# Side-chain edits in a minibinder for a MarR-type domain

An isoleucine on a target helix lay in the middle of the site, with a lysine and an arginine to one side and a pair of strands to the other. The target was an HTH MarR-type domain-containing protein from Sphingomonadaceae, and the binder was a helical miniprotein of 66 residues. All structures and binding changes were computational predictions, not observations.

Target sequence: MARKPLRLDQFMPYRLSVAANRVSGAVASAYDRLFALSVPEWRVIAVLAESEGATQNAIGQKTAMDKVTVSRAAISLAGRGLIERSPNPRDGRSHMLSLSREGRNLYRRIAPKALELEADIFSVLSQEDLARFREALDHVARKAAELSGKRD

Starting binder: MNIDDMTEEEFEEFMEKMSNEQVLLMAYLLAEAYFDFPDGEDKPFGEKVKRFYQIALRVLERRLRQ

Structure prediction before any mutation:
Amino acid sequence: MARKPLRLDQFMPYRLSVAANRVSGAVASAYDRLFALSVPEWRVIAVLAESEGATQNAIGQKTAMDKVTVSRAAISLAGRGLIERSPNPRDGRSHMLSLSREGRNLYRRIAPKALELEADIFSVLSQEDLARFREALDHVARKAAELSGKRD
Amino acid sequence: MNIDDMTEEEFEEFMEKMSNEQVLLMAYLLAEAYFDFPDGEDKPFGEKVKRFYQIALRVLERRLRQ
Repeated sequence: MARKPLRLDQFMPYRLSVAANRVSGAVASAYDRLFALSVPEWRVIAVLAESEGATQNAIGQKTAMDKVTVSRAAISLAGRGLIERSPNPRDGRSHMLSLSREGRNLYRRIAPKALELEADIFSVLSQEDLARFREALDHVARKAAELSGKRD
Repeated sequence: MNIDDMTEEEFEEFMEKMSNEQVLLMAYLLAEAYFDFPDGEDKPFGEKVKRFYQIALRVLERRLRQ
């Protein structure tokens, strides 16, 4: 019995990866041009803005970035004066990072541009299709997590 | 700032212009990186972190001697 040949350009996991890389690339180009930020640096800023501070470990978990990538980004942002230390109310022995005043001001300039880029990229979809796309992404992500043996 | 592109001299000059709080933060981040990435992980970054951490310690020592 002959097996159906895999066609990479019809294989949905591959198509998802390509689309994600292209969307991320478009956003990265805009951030570099407008704000001199790498994608890892932007992700650190965004996490710190949303969480009102975070440890480097928490940043890594939320962004799916390894420790070296988080560390390099944090060092770069600190050198630019965009982050500062803050107290860790849950564990006084670990240090939390937070946005400085300059970092918060930069985030305020970036966030509207990020939303503009999102709207532009996804303008090819109607509101209904975008909602269905979001739901489909959620469903397949949950199923993939189940297959990996995780219940999260 | 991209420490991968900085020389040691450039980094030391940069550190000398920072406030005391910024120097302390930089030293903390470099220490975290130095002790989290001993040898073998991302070798070019790890090597630069080791050198820059030593620079940060020298800058801190000079400020404490004032």

The binder's second helix crossed the site, assisted by the other helices and by loops. Each step edited the best design so far, called the parent, and was compared with it.

## 1. Ala33→Asp, Asp42→Ala and Phe45→Val

Binder Ala33 grazed target Ser71 and Ile75. Asp42 lay against target Val68 and formed a salt bridge with Arg72, while Phe45 packed on both and on Ser71. Judged against the parent, the edits conferred greatly diminished predicted binding and were discarded. No reliable pose emerged. A carboxylate beside Ile75, the missing charge at 42 or the smaller side chain at 45 could each have contributed.

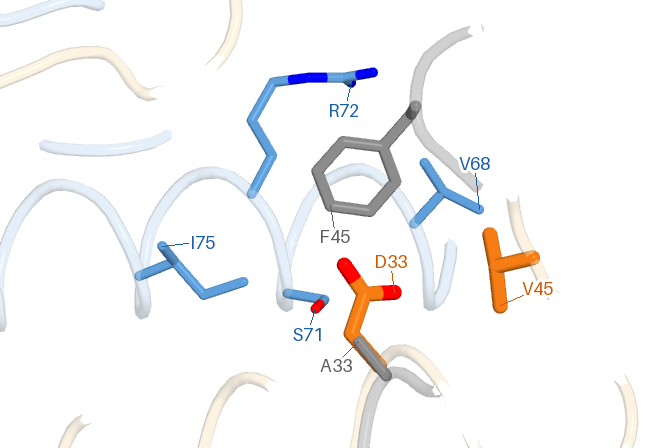
Phe45→Val and Ala33→Asp, laid onto the parent's pose near target Val68, Ser71, Arg72 and Ile75, with old side chains gray, new ones orange and target residues blue. The close-ups each come from a single predicted structure, whose polar contacts are dashed; the description keeps to bonds found in a majority of the models.

## 2. Phe14→Tyr and Leu29→Tyr

Binder Phe14 rested on target Gly79, and Leu29 sat among target Ala74, Ile75 and Leu97. The variant was dropped, as it was predicted to bind far worse. It could not be placed with confidence. Tyrosine may have been too large or polar for the nonpolar recess at 29, although the edits were not separated.

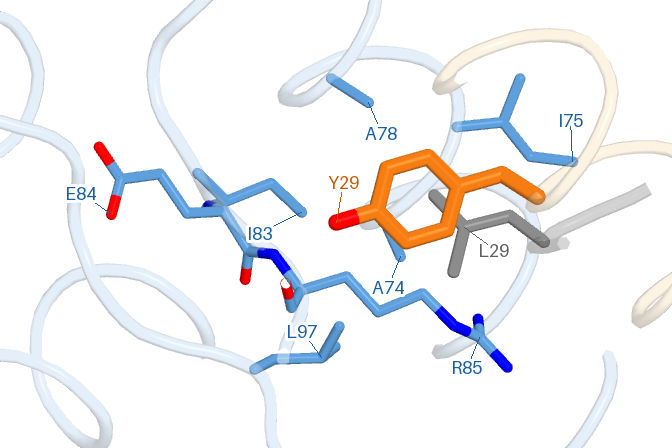
Leu29→Tyr with target Ala74, Ile75, Ala78 and Leu97.

## 3. Leu24→Gln

Binder Leu24 only brushed target Arg85. For Leu24→Gln, predicted binding was essentially steady, and the parent was retained. Glutamine made the same marginal contact, suggesting that this position contributed little.

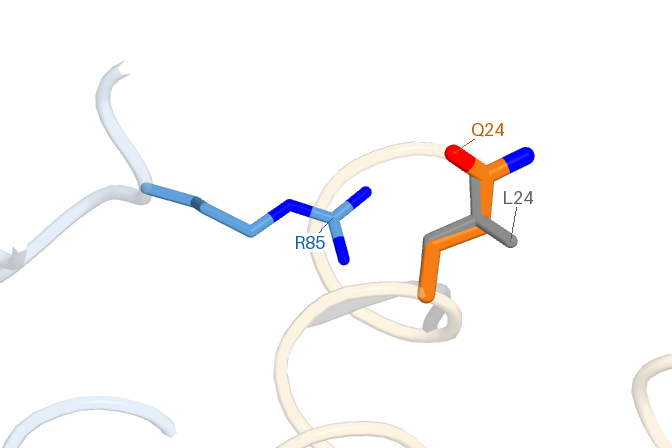
Leu24→Gln beside target Arg85.

## 4. Leu25→Thr

Binder Leu25 packed against target Ala78 and the strand residues Ile83, Glu84 and Arg85. In the Leu25→Thr variant, the modelled interaction was strengthened, and this design became the parent.

Threonine kept the Glu84 contact and hydrogen-bonded to the Arg85 backbone. Binder Tyr28 gained packing on target Arg85 and Leu97. A short hydroxyl side chain probably suited the strand's available backbone groups, outweighing the approach of binder Glu21 to the like-charged target Glu84 and the loss of binder Met1's contact with target Gly79.

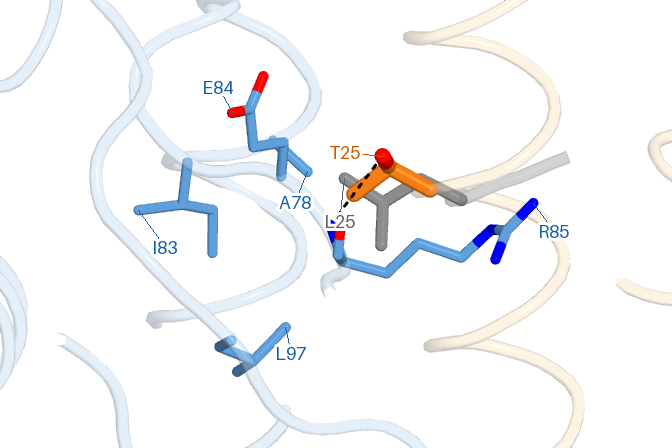
Leu25→Thr with target Ala78, Ile83, Glu84, Arg85 and Leu97.

## 5. Gln22→Asn, Glu32→Gln and Phe45→Leu

Binder Gln22 and Glu32 lightly touched target Gly81 and Gln56, respectively, and Phe45 covered target Val68, Ser71 and Arg72. Relative to the parent, the edits conferred diminished predicted binding and were not kept.

Asn22 and Gln32 remained peripheral, and Leu45 no longer packed on Ser71. Binder Met1 lost its backbone hydrogen bond to target Ser76, and Tyr28 left target Leu97. These scattered losses suggested a small shift in fit that could not be assigned to one edit.

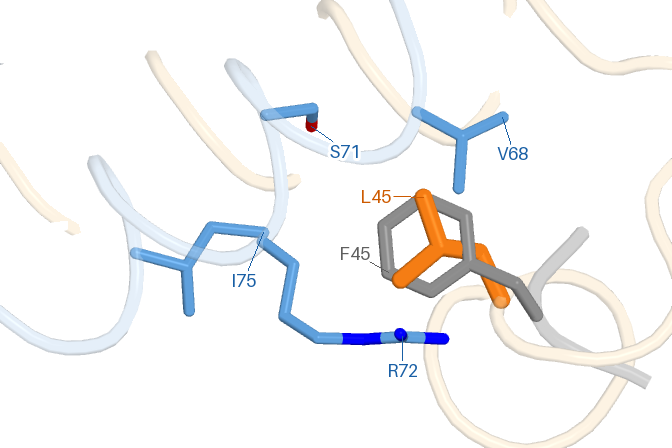
Phe45→Leu with target Val68, Ser71, Arg72 and Ile75.

## 6. Met1→Lys and Phe45→Ser

The backbone of binder Met1 hydrogen-bonded to target Ser76, and Phe45 lay over target Val68, Ser71 and Arg72. This variant was dropped, with weaker binding predicted. Lys1 found no stable contact, Ser45 only skimmed Arg72, and binder Tyr28 again left target Leu97. Either the released N-terminus or the lost nonpolar cover at 45 could have been responsible.

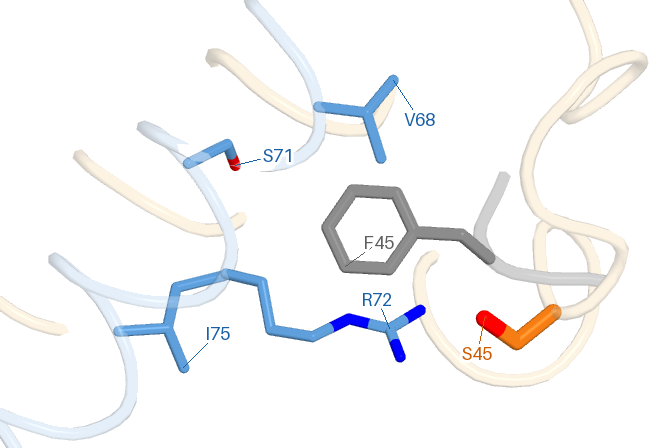
Phe45→Ser with target Val68, Ser71, Arg72 and Ile75.

## 7. Thr25→Trp and Leu29→Tyr

Binder Thr25 touched target Glu84 and bonded to the Arg85 backbone, while Leu29 contacted target Ala74, Ile75 and Leu97. For this pair, computed binding was far lower, so the parent stood. No dependable pose was obtained. Large rings one helical turn apart may have crowded the interface, and the threonine hydroxyl was also gone.

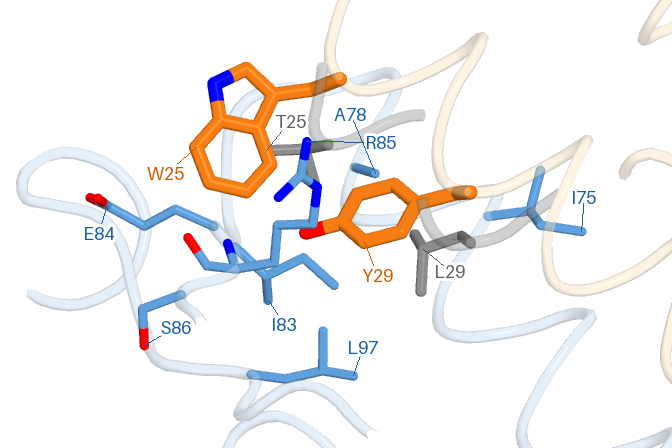
Leu29→Tyr and Thr25→Trp with target Ile75, Ala78, Glu84, Arg85 and Leu97.

## 8. Phe14→His and Tyr28→Trp

Binder Phe14 lay on target Gly79. Tyr28 packed against target Arg85, His95 and Leu97 and hydrogen-bonded to the His95 backbone. In the double variant, the predicted interaction was strengthened, and both edits were carried forward.

His14 stayed on Gly79 and added a hydrogen bond to its backbone. Trp28 gave up the tyrosine's bond but extended its packing to target Met96. Binder Met1 regained target Gly79, Leu30 reached target Ile75, and Glu21 moved away from target Glu84, although Phe45 lost target Val68 and Ser71. A polar ring plausibly suited the exposed glycine backbone and a broad indole the strand surface, but neither was tested alone.

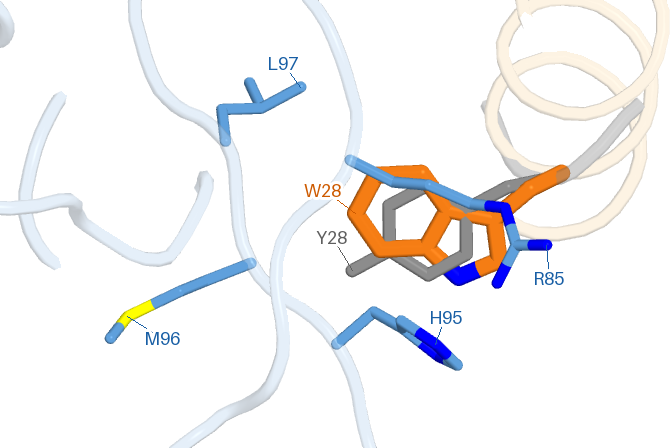
Tyr28→Trp with target Arg85, His95, Met96 and Leu97.

## 9. Asp36→Trp

Binder Asp36 formed a salt bridge with target Lys67. Compared with the parent, Asp36→Trp conferred no appreciable change in predicted binding and was not adopted. Tryptophan packed against the lysine, so contact with its hydrocarbon chain may have offset the lost charge pair.

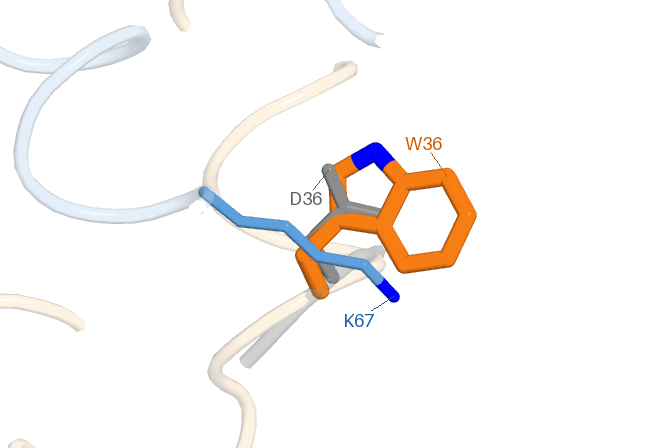
Asp36→Trp beside target Lys67.

## 10. Ile3→Arg and Met18→Gly

Binder Ile3 packed on target Ile75, and Met18 on target Gly79. The variant was dropped, being predicted to bind much worse.

Arg3 only grazed target Ala36, Glu41 and Ser76, and Gly18 made no lasting contact. Binder Met1 lost target Ser76 and Gly79, and Asp4 lost its salt bridge to target Arg72. Removing the nonpolar side chains apparently loosened the N-terminal segment, with glycine's flexibility a possible further cost.

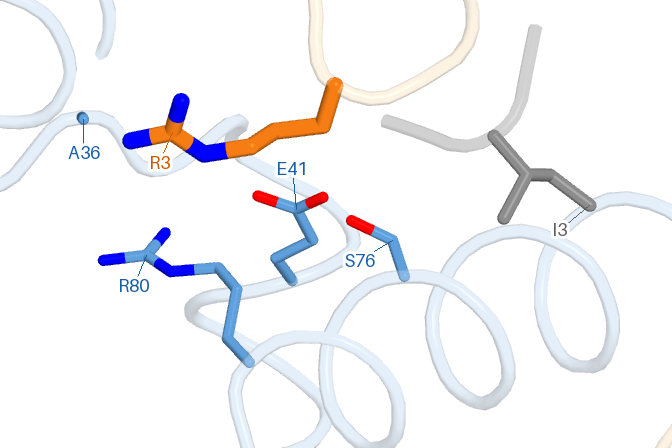
Ile3→Arg, with the old binder laid onto the new pose, near target Ala36, Glu41, Ser76 and Arg80.

## 11. Leu29→Phe

Binder Leu29 occupied the recess between target Ala74, Ile75 and Leu97. For Leu29→Phe, predicted binding was far lower, and the edit was rejected.

The ring left Ile75 and reached target Ala78, Ile83 and Arg85. Binder Thr25 lost both target Glu84 and its bond to the Arg85 backbone, and Trp28 lost target Met96. Because this edit stood alone, it suggested that being nonpolar was not enough: a different shape here displaced neighboring contacts.

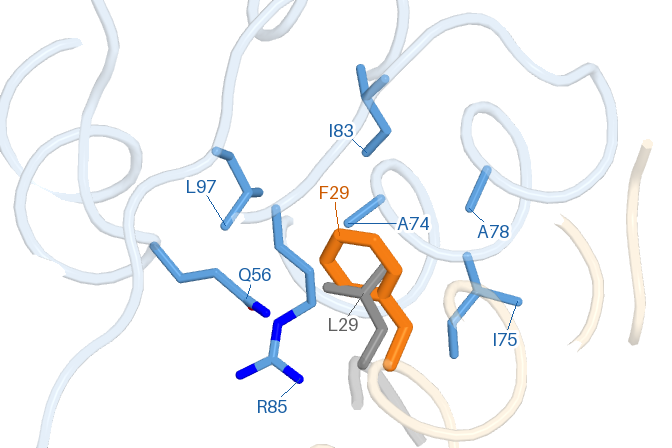
Leu29→Phe with target Ala74, Ile75, Ala78, Ile83, Arg85 and Leu97.

## 12. Met26→Val and Leu29→Met

Binder Met26 covered target Ile75 and Ala78, next to Leu29 on target Ala74, Ile75 and Leu97. In this variant, the modelled interaction was greatly weakened, and the parent was kept.

Val26 retained only Ala78, while Met29 spread to target Ala78 and Ile83. Binder Met1 gained target Ile75 and Glu32 paired with target Arg85, but Thr25 again lost its strand contacts and Trp28 left target His95. The resemblance to step 11 pointed to a poor fit at 29, though the shorter Val26 may have contributed.

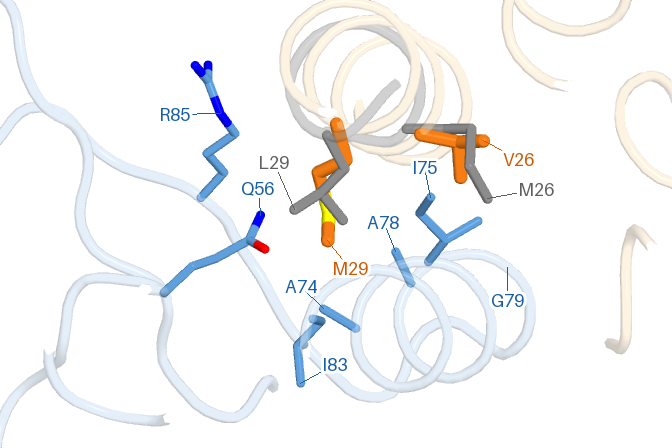
Leu29→Met and Met26→Val with target Ala74, Ile75, Ala78, Ile83 and Arg85.

## 13. Phe37→Tyr and Phe45→Leu

Binder Phe37 packed on target Val68, and Phe45 on target Arg72. Against the parent, the edits conferred little change in predicted binding and were not carried forward.

Tyr37 kept Val68, Leu45 made only slight contact with Arg72, and binder Glu32 gained a hydrogen bond to target Gln56. Leucine thus appeared tolerable at 45 in this background, which cautioned against blaming it alone for step 5.

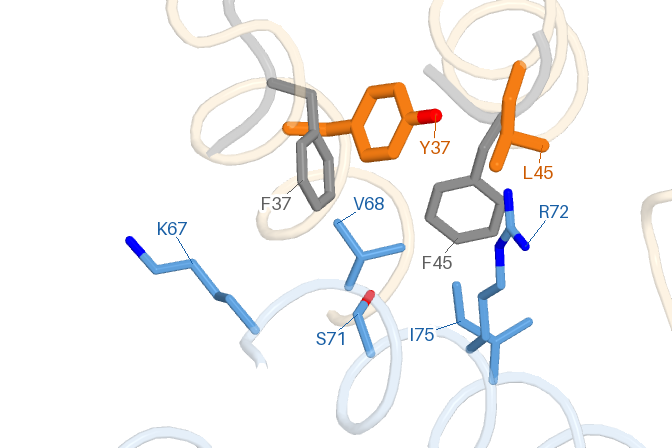
Phe37→Tyr and Phe45→Leu with target Lys67, Val68, Ser71, Arg72 and Ile75.

## 14. Trp28→Met and Leu29→Arg

Binder Trp28 spanned target Arg85, His95, Met96 and Leu97, and Leu29 met target Ala74, Ile75 and Leu97. The variant was dropped, with far poorer binding expected. Its position on the target was unresolved. A long, charged side chain probably fitted the nonpolar recess badly, and losing the indole may have compounded this.

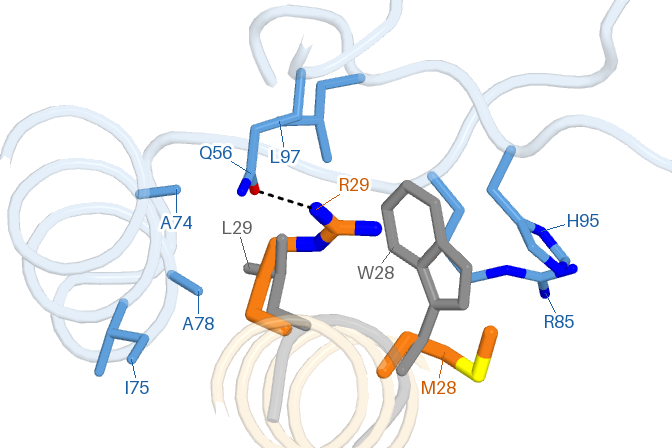
Leu29→Arg and Trp28→Met with target Ala74, Ile75, Arg85, His95 and Leu97.

## 15. Pro38→Lys, Asp42→Glu and Val49→Ser

None of binder Pro38, Asp42 and Val49 touched the target consistently in the parent, Asp42 having lost its starting contacts. For these edits, predicted binding was higher, and the variant became the parent.

Glu42 packed on target Val68 and formed a salt bridge with Arg72, and binder Phe45 gained target Ile75. Glutamate's extra methylene plausibly restored the reach to the arginine. Lys38 and Ser49 stayed off the interface but could have altered the binder's shape, so Glu42 could not be credited alone.

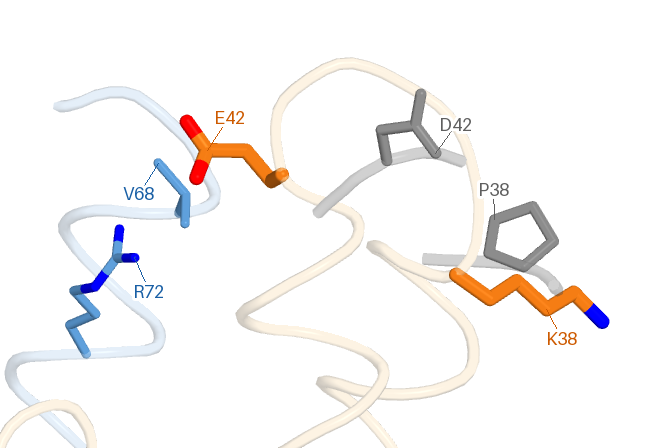
Asp42→Glu and Pro38→Lys, with the old binder laid onto the new pose, near target Val68 and Arg72.

## 16. Asp4→Glu

Binder Asp4 formed a salt bridge with target Arg72. In the Asp4→Glu variant, the predicted interaction was essentially preserved, and the parent remained. Glutamate made the same bridge, suggesting that this loop position reached the arginine at either length.

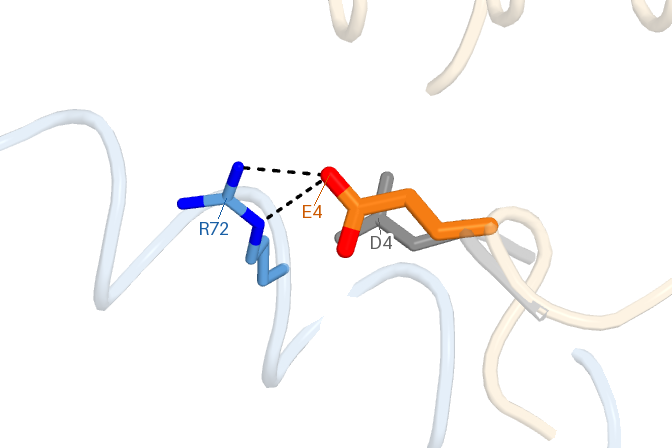
Asp4→Glu beside target Arg72.

## 17. Lys17→Ser and Gly40→Ser

Neither binder Lys17, in the first helix, nor Gly40, in a loop, had a persistent target contact. Judged against the parent, the edits conferred no evident change in computed binding and were set aside. Both serines also stayed clear of the target, which probably explained the result.

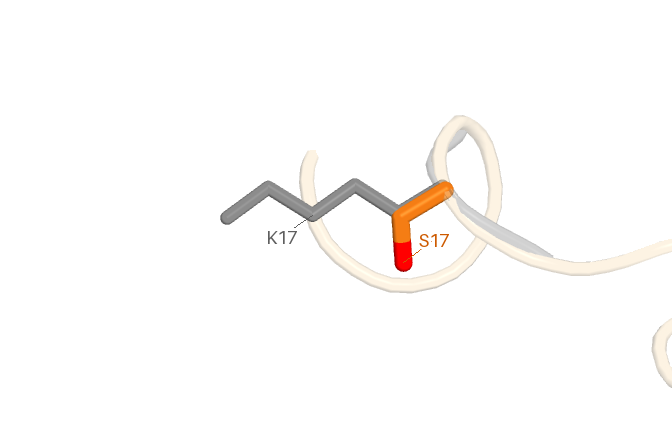
Lys17→Ser, with no target residue close enough to be drawn.

## 18. Met18→Phe, Glu42→Tyr and Phe45→Leu

Binder Met18 rested on target Gly79. Glu42 touched target Val68 and paired with Arg72, and Phe45 packed on both and on Ile75. The variant showed neither a clear gain nor a clear loss in predicted binding and was not adopted.

Phe18 added target Ala78, Tyr42 kept Val68 without the salt bridge, and Leu45 kept only Arg72. Binder Leu30 lost target Ile75. New packing may have balanced the losses, or the bridge may have been dispensable.

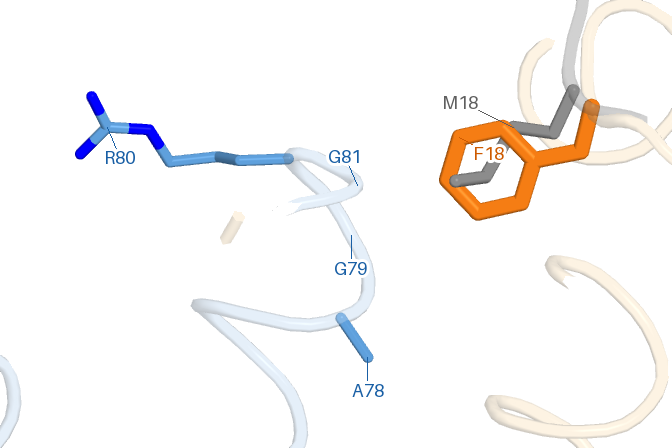
Met18→Phe with target Ala78, Gly79, Arg80 and Gly81.

## The final design

The best design came from step 15 and carried Phe14→His, Leu25→Thr, Tyr28→Trp, Pro38→Lys, Asp42→Glu and Val49→Ser. It was predicted to bind far better than the start, with a confidently modelled interface.

Final binder: MNIDDMTEEEFEEHMEKMSNEQVLTMAWLLAEAYFDFKDGEEKPFGEKSKRFYQIALRVLERRLRQ

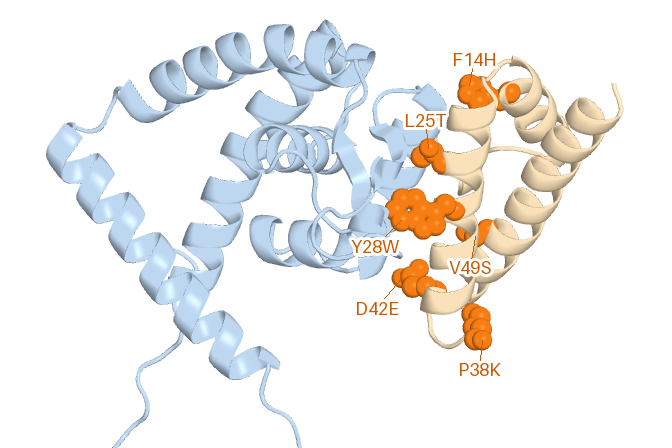
The final complex, with the target pale blue, the binder pale orange and side chains that differ from the start as orange spheres.

## What the predictions favored

The predictions favored a nonpolar center, with binder Ile3, Met26, Leu29, Leu30 and Phe45 around target Ile75. Position 29 appeared to need leucine's shape: every variant with an aromatic, longer or charged replacement fared far worse, although only phenylalanine was tested alone.

At the target strands, the models preferred a small hydrogen-bonding threonine at binder position 25, the only improvement isolated to one edit. Tryptophan at 28, across target Arg85, His95, Met96 and Leu97, was favored jointly with histidine at 14, bonded to the target Gly79 backbone.

The charged end was more permissive. Acids at binder positions 4, 36 and 42 complemented target Arg72 and Lys67, but aromatic replacements at 36 and, with other edits, at 42 were tolerated. Phenylalanine or tyrosine at 37 covered target Val68, and position 45 accepted phenylalanine or, in some backgrounds, leucine.

The predictions argued against reshaping position 29 or sacrificing the Thr25 hydrogen bond. Less certainly, since these edits came in combinations, they also disfavored very small side chains at 18 or 45 and positive charges in place of Met1 or Ile3.